An antibody Fv against ribosomal protein eL22

The starting design is an antibody Fv that finds no reliable position on its target, eL22 from Sar, a protein of the large ribosomal subunit. All structures and binding effects described here are computed, not measured.

Target sequence: MGKQTVFKKGGKTQKKIALKYTINCKLPIEDNVIVLNDFENFLKQRIKVDGKAGNLGSSVTVSKDSQSVVVQSSIPFSKRYLKYLSKKYLKKQELKEYLRVVATGKNNYELRYFNIQNDEAAE

Starting design: VH: QVQLQQSGAELVRPGTSVKVSCKASGYSFSSLIIQWIKQRPGQGLEWIGVILAGPGKTDYNANFKGKATLTADKSSSIVYMQLSSLTSDDSAVYFCARLIFYIGSILDYWGQGTTLTVSS VL: DVVMTQTPLSLPVSLGDQASISCSSSQSIDESYGNNGLHWYLQKPGQSPKLLIYKASNRASGVPDRFSGSGSGTYFTLKISRVEAEDLGVYFCSQSNVFRSTFGGGTKLEIK

Folding the sequences together gives this model.
């Protein structure tokens, strides 16, 4: 008997997910260009879980250590999504024309001032 | 064409304040980063501080904290440096210069300089 | 704070001579980031400084090839292979780190 409707959505097998991303903010913090608590709070309010912003539940945590914001997730959460939100923060702070969100490792970003080497690798 | 046009020479008395302007043209003001630099007659260059004209954020050389105040006026595209409590040691030429990053952190364009003379 | 030490303070030359100016820094200058570096400026008499060399060895636009820069870490050199009259003035090395700059004391290149 052929199955007319085979749906791959819903009932997806859940895998254990343990993601940890960092955004190094050393340069703009030391220059008094951003406040780390403000950036942390922005991410807490803007990250969407199941289409809703402002409520991370137990699935996503946003924290900080000394000069970085740390995002941990037990659900699918792309590194690119974090870059997108970080760029929105820079735009809100009127810093988009001074700072870039640069990938510095598999799970790491850094806020850098733009340079002659052109940071388009992060597109 | 990028230009930094500074206000003219100032002759002032000790104990007063002065406000030097640096008008930027040919470049987006929101992206403008300006350093101010002091040059006493026959002497080298001394960094005063920097302003990010977009957000108005500043940083200063410790020797100029309380002496210099940098501000930006988006509506006129002018950056200002105010020097307070003037003494003869403040007599110098003052430059504004644009800081860019695309070929390093360099001062690629300088204003013509403003001569300040503080005399009794 | 980074201290820039420039030698000599005065460099008398004849036209056509080779000239060499040295700059040392109290801390190593890491040019691997695009927002740090060692730069050279020339201030001709009565003028504002102008960029000559950026990031140790790169000539700015319009700078003749008789100017060359070299060095890394804490020690840097500017050379002029054949001095011309238009090269006279004061040469400054400068260290930049993001928003901050520091300058050497300057070297006056002048005719003997």
């Amino acid at each position: 008997m052929g199955k007319q409707t085979v749906f791959k959505k819903g009932g997806k097998t859940q895998k254990k997910i343990a993601l940890k991303y960092t955004i190094n903010c050393k340069l703009p913090i030391e220059d008094n260009v951003i406040v780390l608590n403000d950036f942390e709070n922005f991410l807490k309010q803007r990250i969407k879980v199941d289409g809703k912003a402002g409520n991370l539940g137990s699935s996503v945590t946003v924290s900080k250590d000394s000069q970085s914001v740390v995002v941990q997730s037990s659900i699918p959460f792309s590194k690119r999504y974090l870059k997108y939100l970080s760029k929105k923060y820079l735009k809100k702070q009127e810093l988009k024309e001074y700072l870039r969100v640069v990938a510095t490792g598999k799970n790491n970003y850094e806020l850098r001032y733009f340079n002659i080497q052109n940071d388009e690798a992060a597109e | 064409q990028v230009q930094l046009q500074q206000s003219g020479a100032e002759l002032v008395r000790p104990g007063t304040s002065v406000k030097v302007s640096c008008k930027a043209s040919g470049y987006s003001f929101s992206s403008l980063i300006i350093q101010w630099i002091k040059q006493r007659p026959g002497q080298g260059l001394e960094w005063i501080g920097v302003i990010l004209a977009g957000p108005g954020k500043t940083d200063y050389n410790a020797n100029f904290k309380g002496k210099a105040t940098l501000t930006a006026d988006k509506s006129s595209s002018i950056v200002y440096m105010q020097l307070s409590s003037l003494t003869s040691d403040d007599s110098a030429v003052y430059f504004c210069a644009r800081l860019i990053f695309y070929i390093g952190s360099i001062l690629d364009y300088w204003g013509q300089g403003t001569t300040l003379t503080v005399s009794s | 704070d980074v201290v820039m030490t420039q030698t000599p303070l005065s460099l008398p030359v004849s036209l056509g001579d080779q000239a060499s100016i040295s700059c040392s820094s109290s801390q190593s200058i890491d040019e691997s980031y695009g927002n740090n570096g060692l730069h050279w400026y020339l201030q001709k008499p009565g003028q504002s400084p102008k960029l000559l060399i950026y990031k140790a060895s790169n000539r700015a636009s319009g700078v003749p090839d008789r100017f060359s820069g070299s060095g890394s870490g804490t020690y840097f050199t500017l050379k002029i292979s054949r001095v011309e009259a238009e090269d006279l003035g004061v040469y400054f090395c400068s260290q930049s780190n993001v928003f901050r700059s520091t300058f050497g004391g300057g070297t006056k290149l002048e005719i003997k």

Binder residues are marked heavy or light, and numbering runs sequentially along each chain instead of following an antibody scheme. Each variant is compared with the parent, the best design up to that point.

The first variant is light F99→A in CDR-L3, where the phenylalanine has no assignable contacts. It ranks better and becomes the parent. The Fv now takes a definite pose, with the alanine against target D31, which suggests that a methyl group fits beside this aspartate where a ring does not.

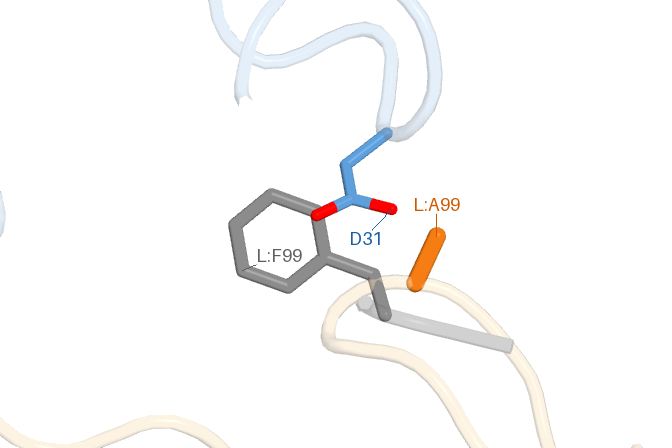
Light F99→A is shown by target D31, with the old binder laid onto the new pose, the old side chain gray, the new one orange and the target blue. Here and below, any dashes link polar atoms that lie close in one sampled model; the text goes by what most predictions agree on, which may be fewer bonds.

Heavy L52→K + light Y33→H replaces a CDR-H2 leucine lying against target V33 and Y98, and a CDR-L1 tyrosine with no lasting contact. The pair comes out far behind in the prediction. No dependable pose remains. A charge on that nonpolar patch is a plausible cause, though the histidine may share the blame.

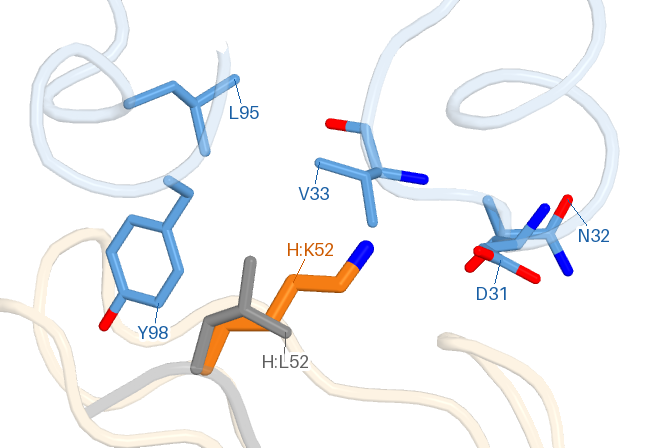
Heavy L52→K is laid onto the parent's pose near target V33, L95 and Y98.

Heavy L32→H alters a CDR-H1 residue that makes a backbone hydrogen bond to target Y98. It scores about level with the parent and is not kept. The bond survives, as it needs no particular side chain. In a shifted pose, heavy F101 gains contact with target Y98 while heavy K57 loses target Q93 and L95, changes that may cancel.

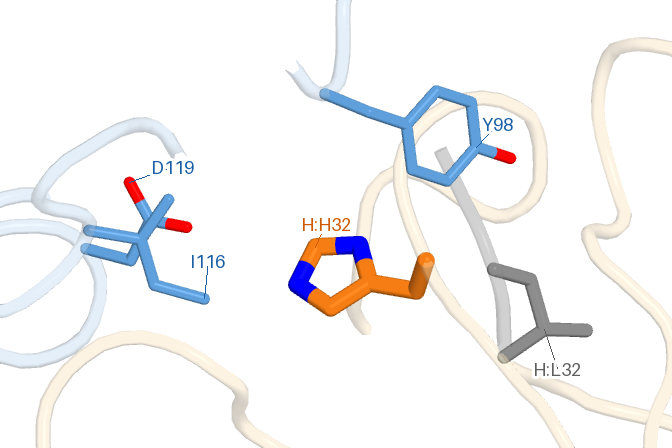
Heavy L32→H appears with target Y98, I116 and D119.

In heavy S30→T + light Y33→R, the CDR-H1 serine has a backbone hydrogen bond to target Y98, and the tyrosine has no steady partner. This variant is more likely to bind, by the model, and is carried forward. Threonine keeps the backbone bond and adds a hydrogen bond to target E97, while arginine forms a salt bridge with target E110. The pose moves, bringing heavy I100 onto target N115 and taking heavy Y102 off target Q117. Both new side chains suit acidic partners, so either could supply the gain.

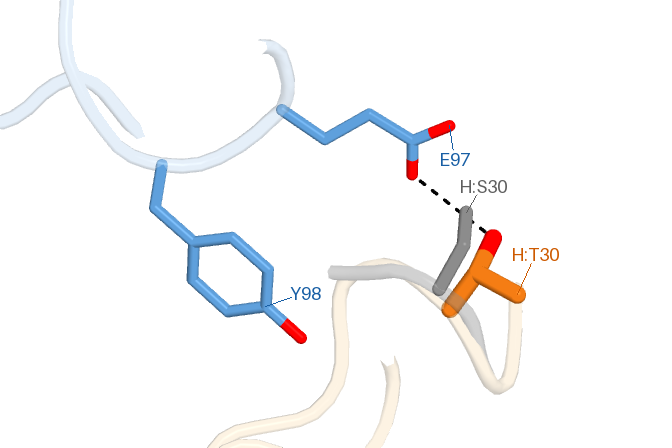
Heavy S30→T is shown beside target E97 and Y98.

Heavy D59→Q + heavy L99→Q changes a CDR-H2 aspartate that rests on and hydrogen-bonds to target N32, and a CDR-H3 leucine that grazes target N115. The result ranks worse. Heavy Q59 lies against target D31 without the old bond, heavy Q99 holds nothing, and heavy I100 leaves target N115 as the pose shifts. The link to target N32 may depend on aspartate's particular reach and charge.

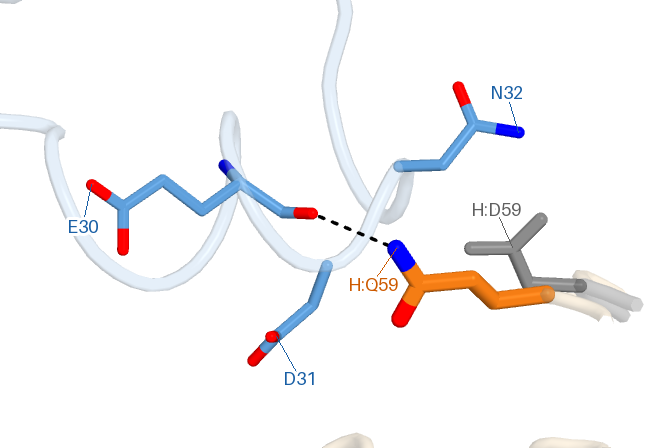
Heavy D59→Q appears with target E30, D31 and N32.

Heavy I103→E + light N97→T replaces a CDR-H3 isoleucine touching target A122 and a CDR-L3 asparagine that brushes target D31. It comes out far ahead in the prediction and becomes the parent. The glutamate only skims target N115, and the threonine remains marginal at target D31. The pose changes, parting heavy I100 from target N115 and light N35 from target L27. These contacts do not explain the gain.

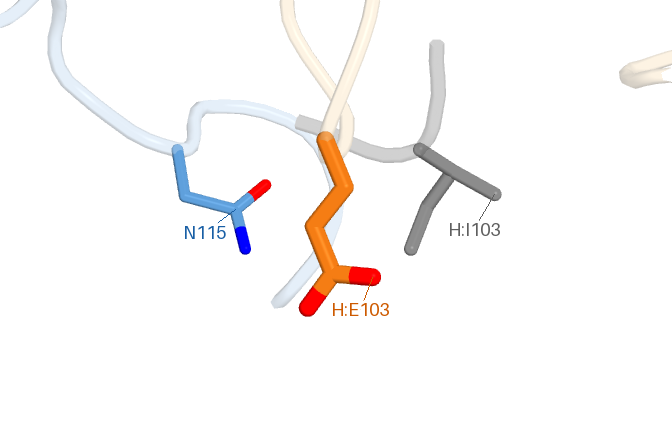
Heavy I103→E is shown by target N115, with the old binder laid onto the new pose.

Heavy I100→V + light E31→D shortens two side chains by one carbon each: a CDR-H3 isoleucine against target Q117, and a CDR-L1 glutamate without a stable target contact. The variant scores far below the parent. Its placement becomes uncertain, and this pair alone cannot show which substitution is responsible.

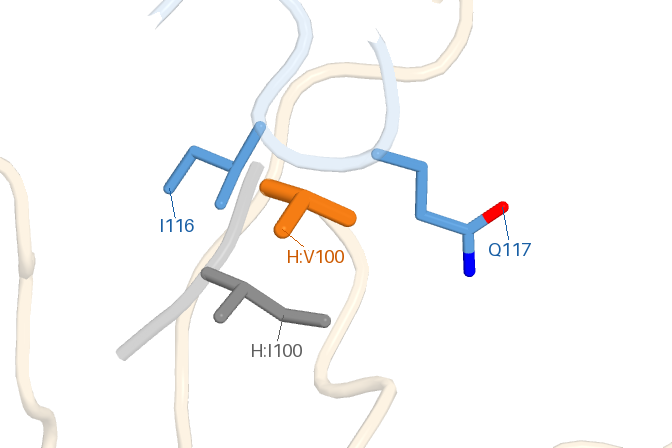
Heavy I100→V is drawn with target I116 and Q117.

Heavy I100→V + light S101→T again trims the isoleucine at target Q117, now alongside a change to a CDR-L3 serine that has no regular partner. The ranking is essentially unchanged, and the parent stays. Valine settles against target I116 and threonine remains unengaged. The smaller branched side chain thus seems tolerable, which casts suspicion on light E31→D.

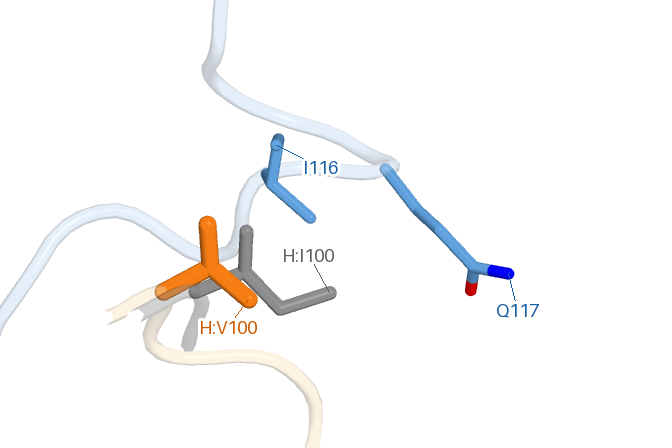
Target I116 and Q117 are shown around heavy I100→V.

Heavy R98→Q removes a positive charge at the base of CDR-H3, from a residue with no persistent target contact. By the model, it is far less likely to bind. The Fv has no settled pose. Arginine here often braces the loop in antibodies, so the damage may be indirect.

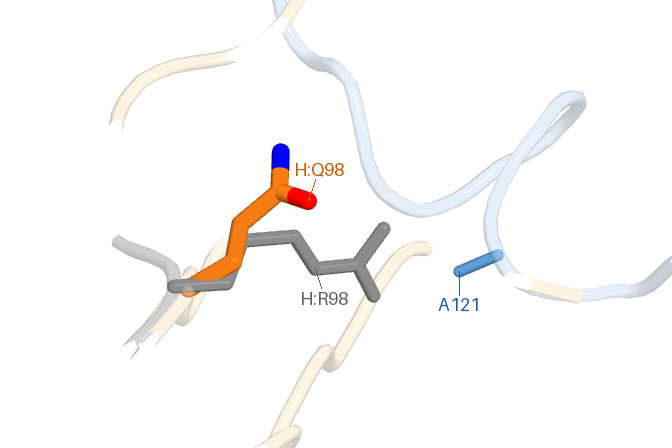
Heavy R98→Q is laid onto the parent's pose near target A121.

Light E31→D, now alone, shortens the CDR-L1 glutamate that has no steady hold on the target. It ranks far worse. The pose is again unresolved, so this substitution suffices to account for the earlier loss with heavy I100→V. Target contacts offer no reason, although the glutamate's length may matter to its own loop.

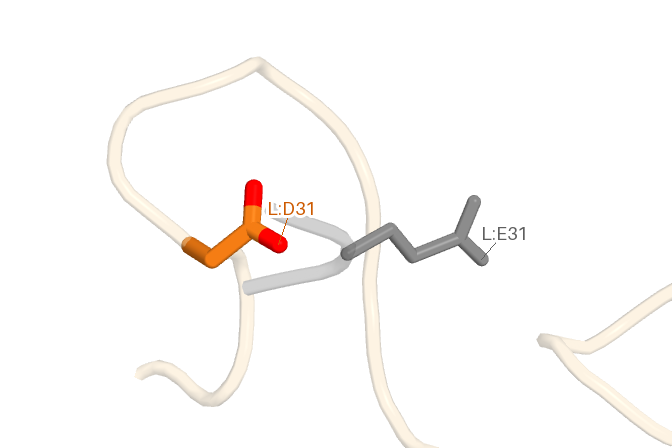
Light E31→D is laid onto the parent's pose, with no target residue near enough to draw.

Heavy S31→R + heavy F101→H alters a CDR-H1 serine hydrogen-bonded to target E97, and a CDR-H3 phenylalanine that lies on target Y113 and bonds backbone to backbone with target I116. The prediction puts it far behind. Arginine forms salt bridges with target E97 and E123, and histidine still meets target Y113. However, the pose shifts, and both the backbone bond and the bond from heavy T30 to target E97 disappear. The new charge pairs apparently cannot replace those precisely aligned hydrogen bonds.

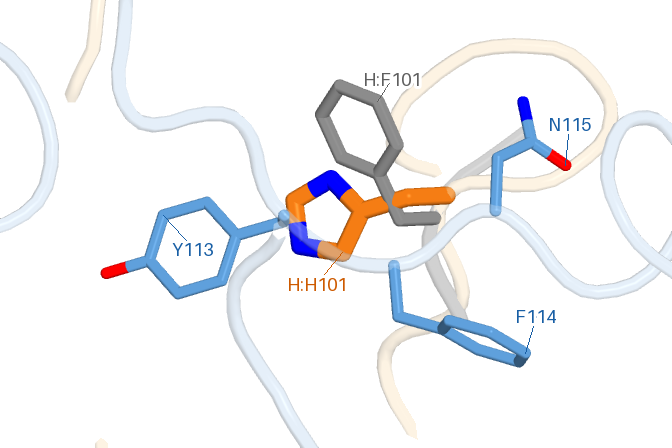
Heavy F101→H appears with target Y113, F114 and N115.

Heavy Y27→W enlarges a CDR-H1 ring resting against target I116 and E120. It is about as likely to bind as the parent, by the model, and is not adopted. Tryptophan makes no lasting contact, which suggests that the tyrosine's packing contributes little.

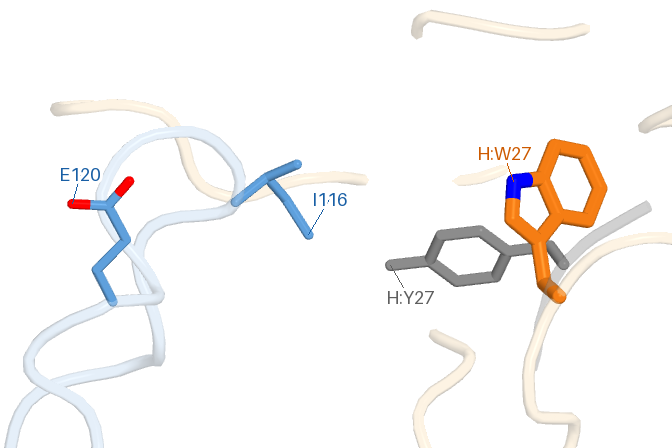
Heavy Y27→W is shown with target I116 and E120.

Heavy K57→R + heavy E103→I changes a CDR-H2 lysine that lies across target V33 and L95 and hydrogen-bonds to target Q93, and reverts the glutamate skimming target N115. This variant scores below the parent. Arginine keeps target V33 and Q93, adding a bond to the valine's backbone, but loses target L95. Isoleucine finds no stable partner. The cost could lie in the lost packing, the reversion or both.

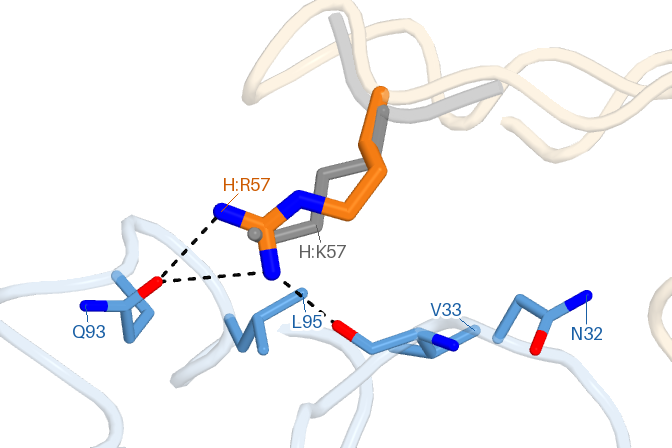
Heavy K57→R appears among target N32, V33, Q93 and L95.

Heavy D59→S puts a smaller, neutral residue in place of the aspartate bonded to target N32. It ranks far worse. No reliable pose is found. As with glutamine, the likely reason is that serine cannot reproduce the carboxylate's hydrogen bond to the asparagine.

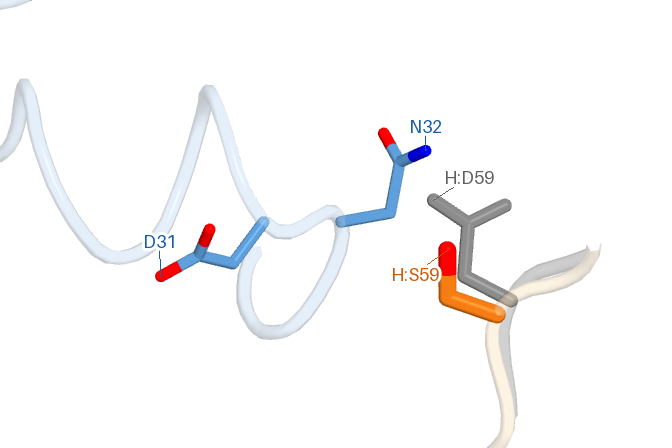
Heavy D59→S is laid onto the parent's pose beside target D31 and N32.

Heavy Y27→I exchanges the ring against target I116 and E120 for a branched aliphatic group. The two designs come out about even in the prediction, and the parent is retained. Isoleucine, like tryptophan, gives up both contacts, so they again look dispensable.

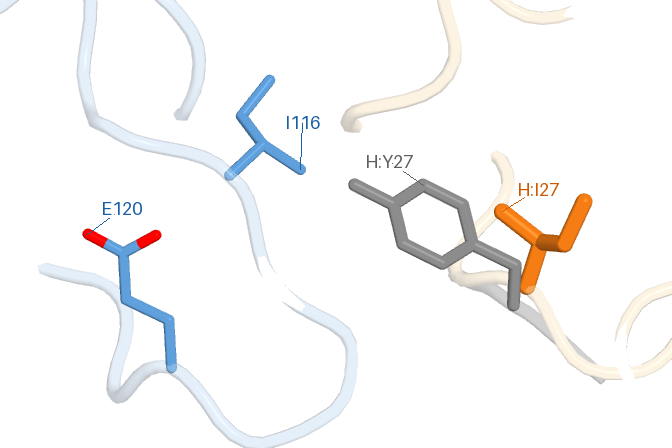
Heavy Y27→I is shown with target I116 and E120.

Heavy S31→D + heavy G54→N replaces the serine bonded to target E97 and a CDR-H2 glycine with a backbone hydrogen bond to target Y98. The model finds it less likely to bind. Asparagine keeps that bond and adds packing on target Y98, but aspartate merely touches target E97, and heavy T30 loses its bond there too. Repulsion between carboxylates is a reasonable explanation, though losing glycine's flexibility may also count.

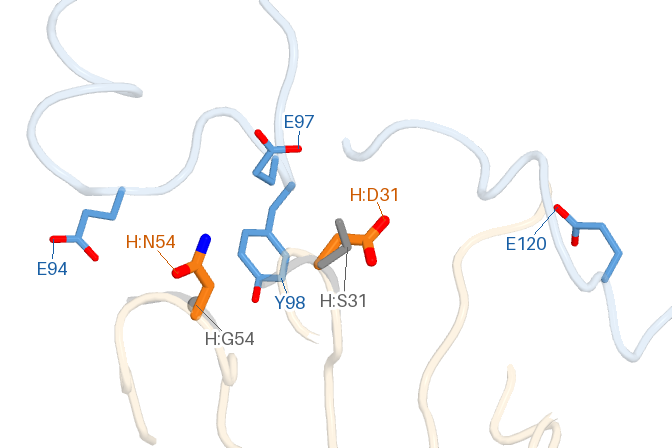
Heavy S31→D + heavy G54→N is drawn with target E94, E97, Y98 and E120.

The best design overall carries heavy S30→T + heavy I103→E + light Y33→R + light N97→T + light F99→A. It ranks far better than the start, and its interface is predicted with moderate confidence.

Final design: VH: QVQLQQSGAELVRPGTSVKVSCKASGYSFTSLIIQWIKQRPGQGLEWIGVILAGPGKTDYNANFKGKATLTADKSSSIVYMQLSSLTSDDSAVYFCARLIFYEGSILDYWGQGTTLTVSS VL: DVVMTQTPLSLPVSLGDQASISCSSSQSIDESRGNNGLHWYLQKPGQSPKLLIYKASNRASGVPDRFSGSGSGTYFTLKISRVEAEDLGVYFCSQSTVARSTFGGGTKLEIK

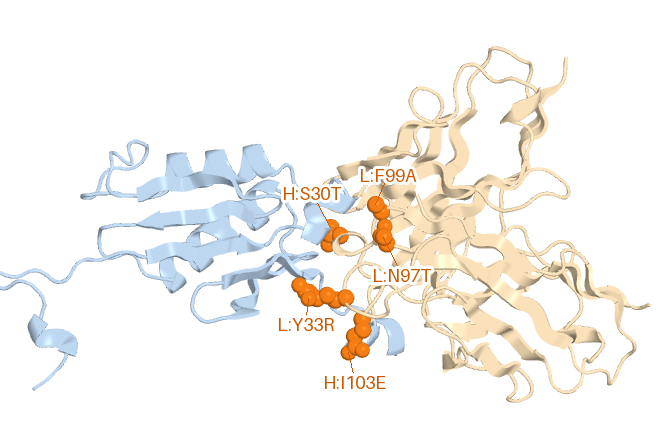
The final complex shows the target in pale blue and the binder in pale orange, with side chains that differ from the start as orange spheres.

The predictions favor a binder that surrounds target Y98, with backbone hydrogen bonds from heavy T30, L32, A53 and G54 and nonpolar packing from heavy I33, L52 and P55. Around this center, they favor small hydroxyl side chains at heavy 30 and 31 for target E97, and aspartate at heavy 59 for target N32. Lysines complete the rim, heavy K57 spanning target V33, Q93 and L95 and framework heavy K74 pairing with target E94. Heavy F101 supplies a ring for target Y113 and a backbone bond to target I116, while target D31 suits a small residue at light 99 next to light V98.

Heavy E103 and light T97 are best kept together, although their predicted benefit is unexplained. Heavy 27 accepts other bulky hydrophobic residues, heavy 32 accepts histidine, and heavy 100 appears to accept valine. On the evidence of paired substitutions, the predictions discourage charge at heavy 31 and 52. They also warn against altering heavy R98 or light E31, which matter despite having no steady contact with the target.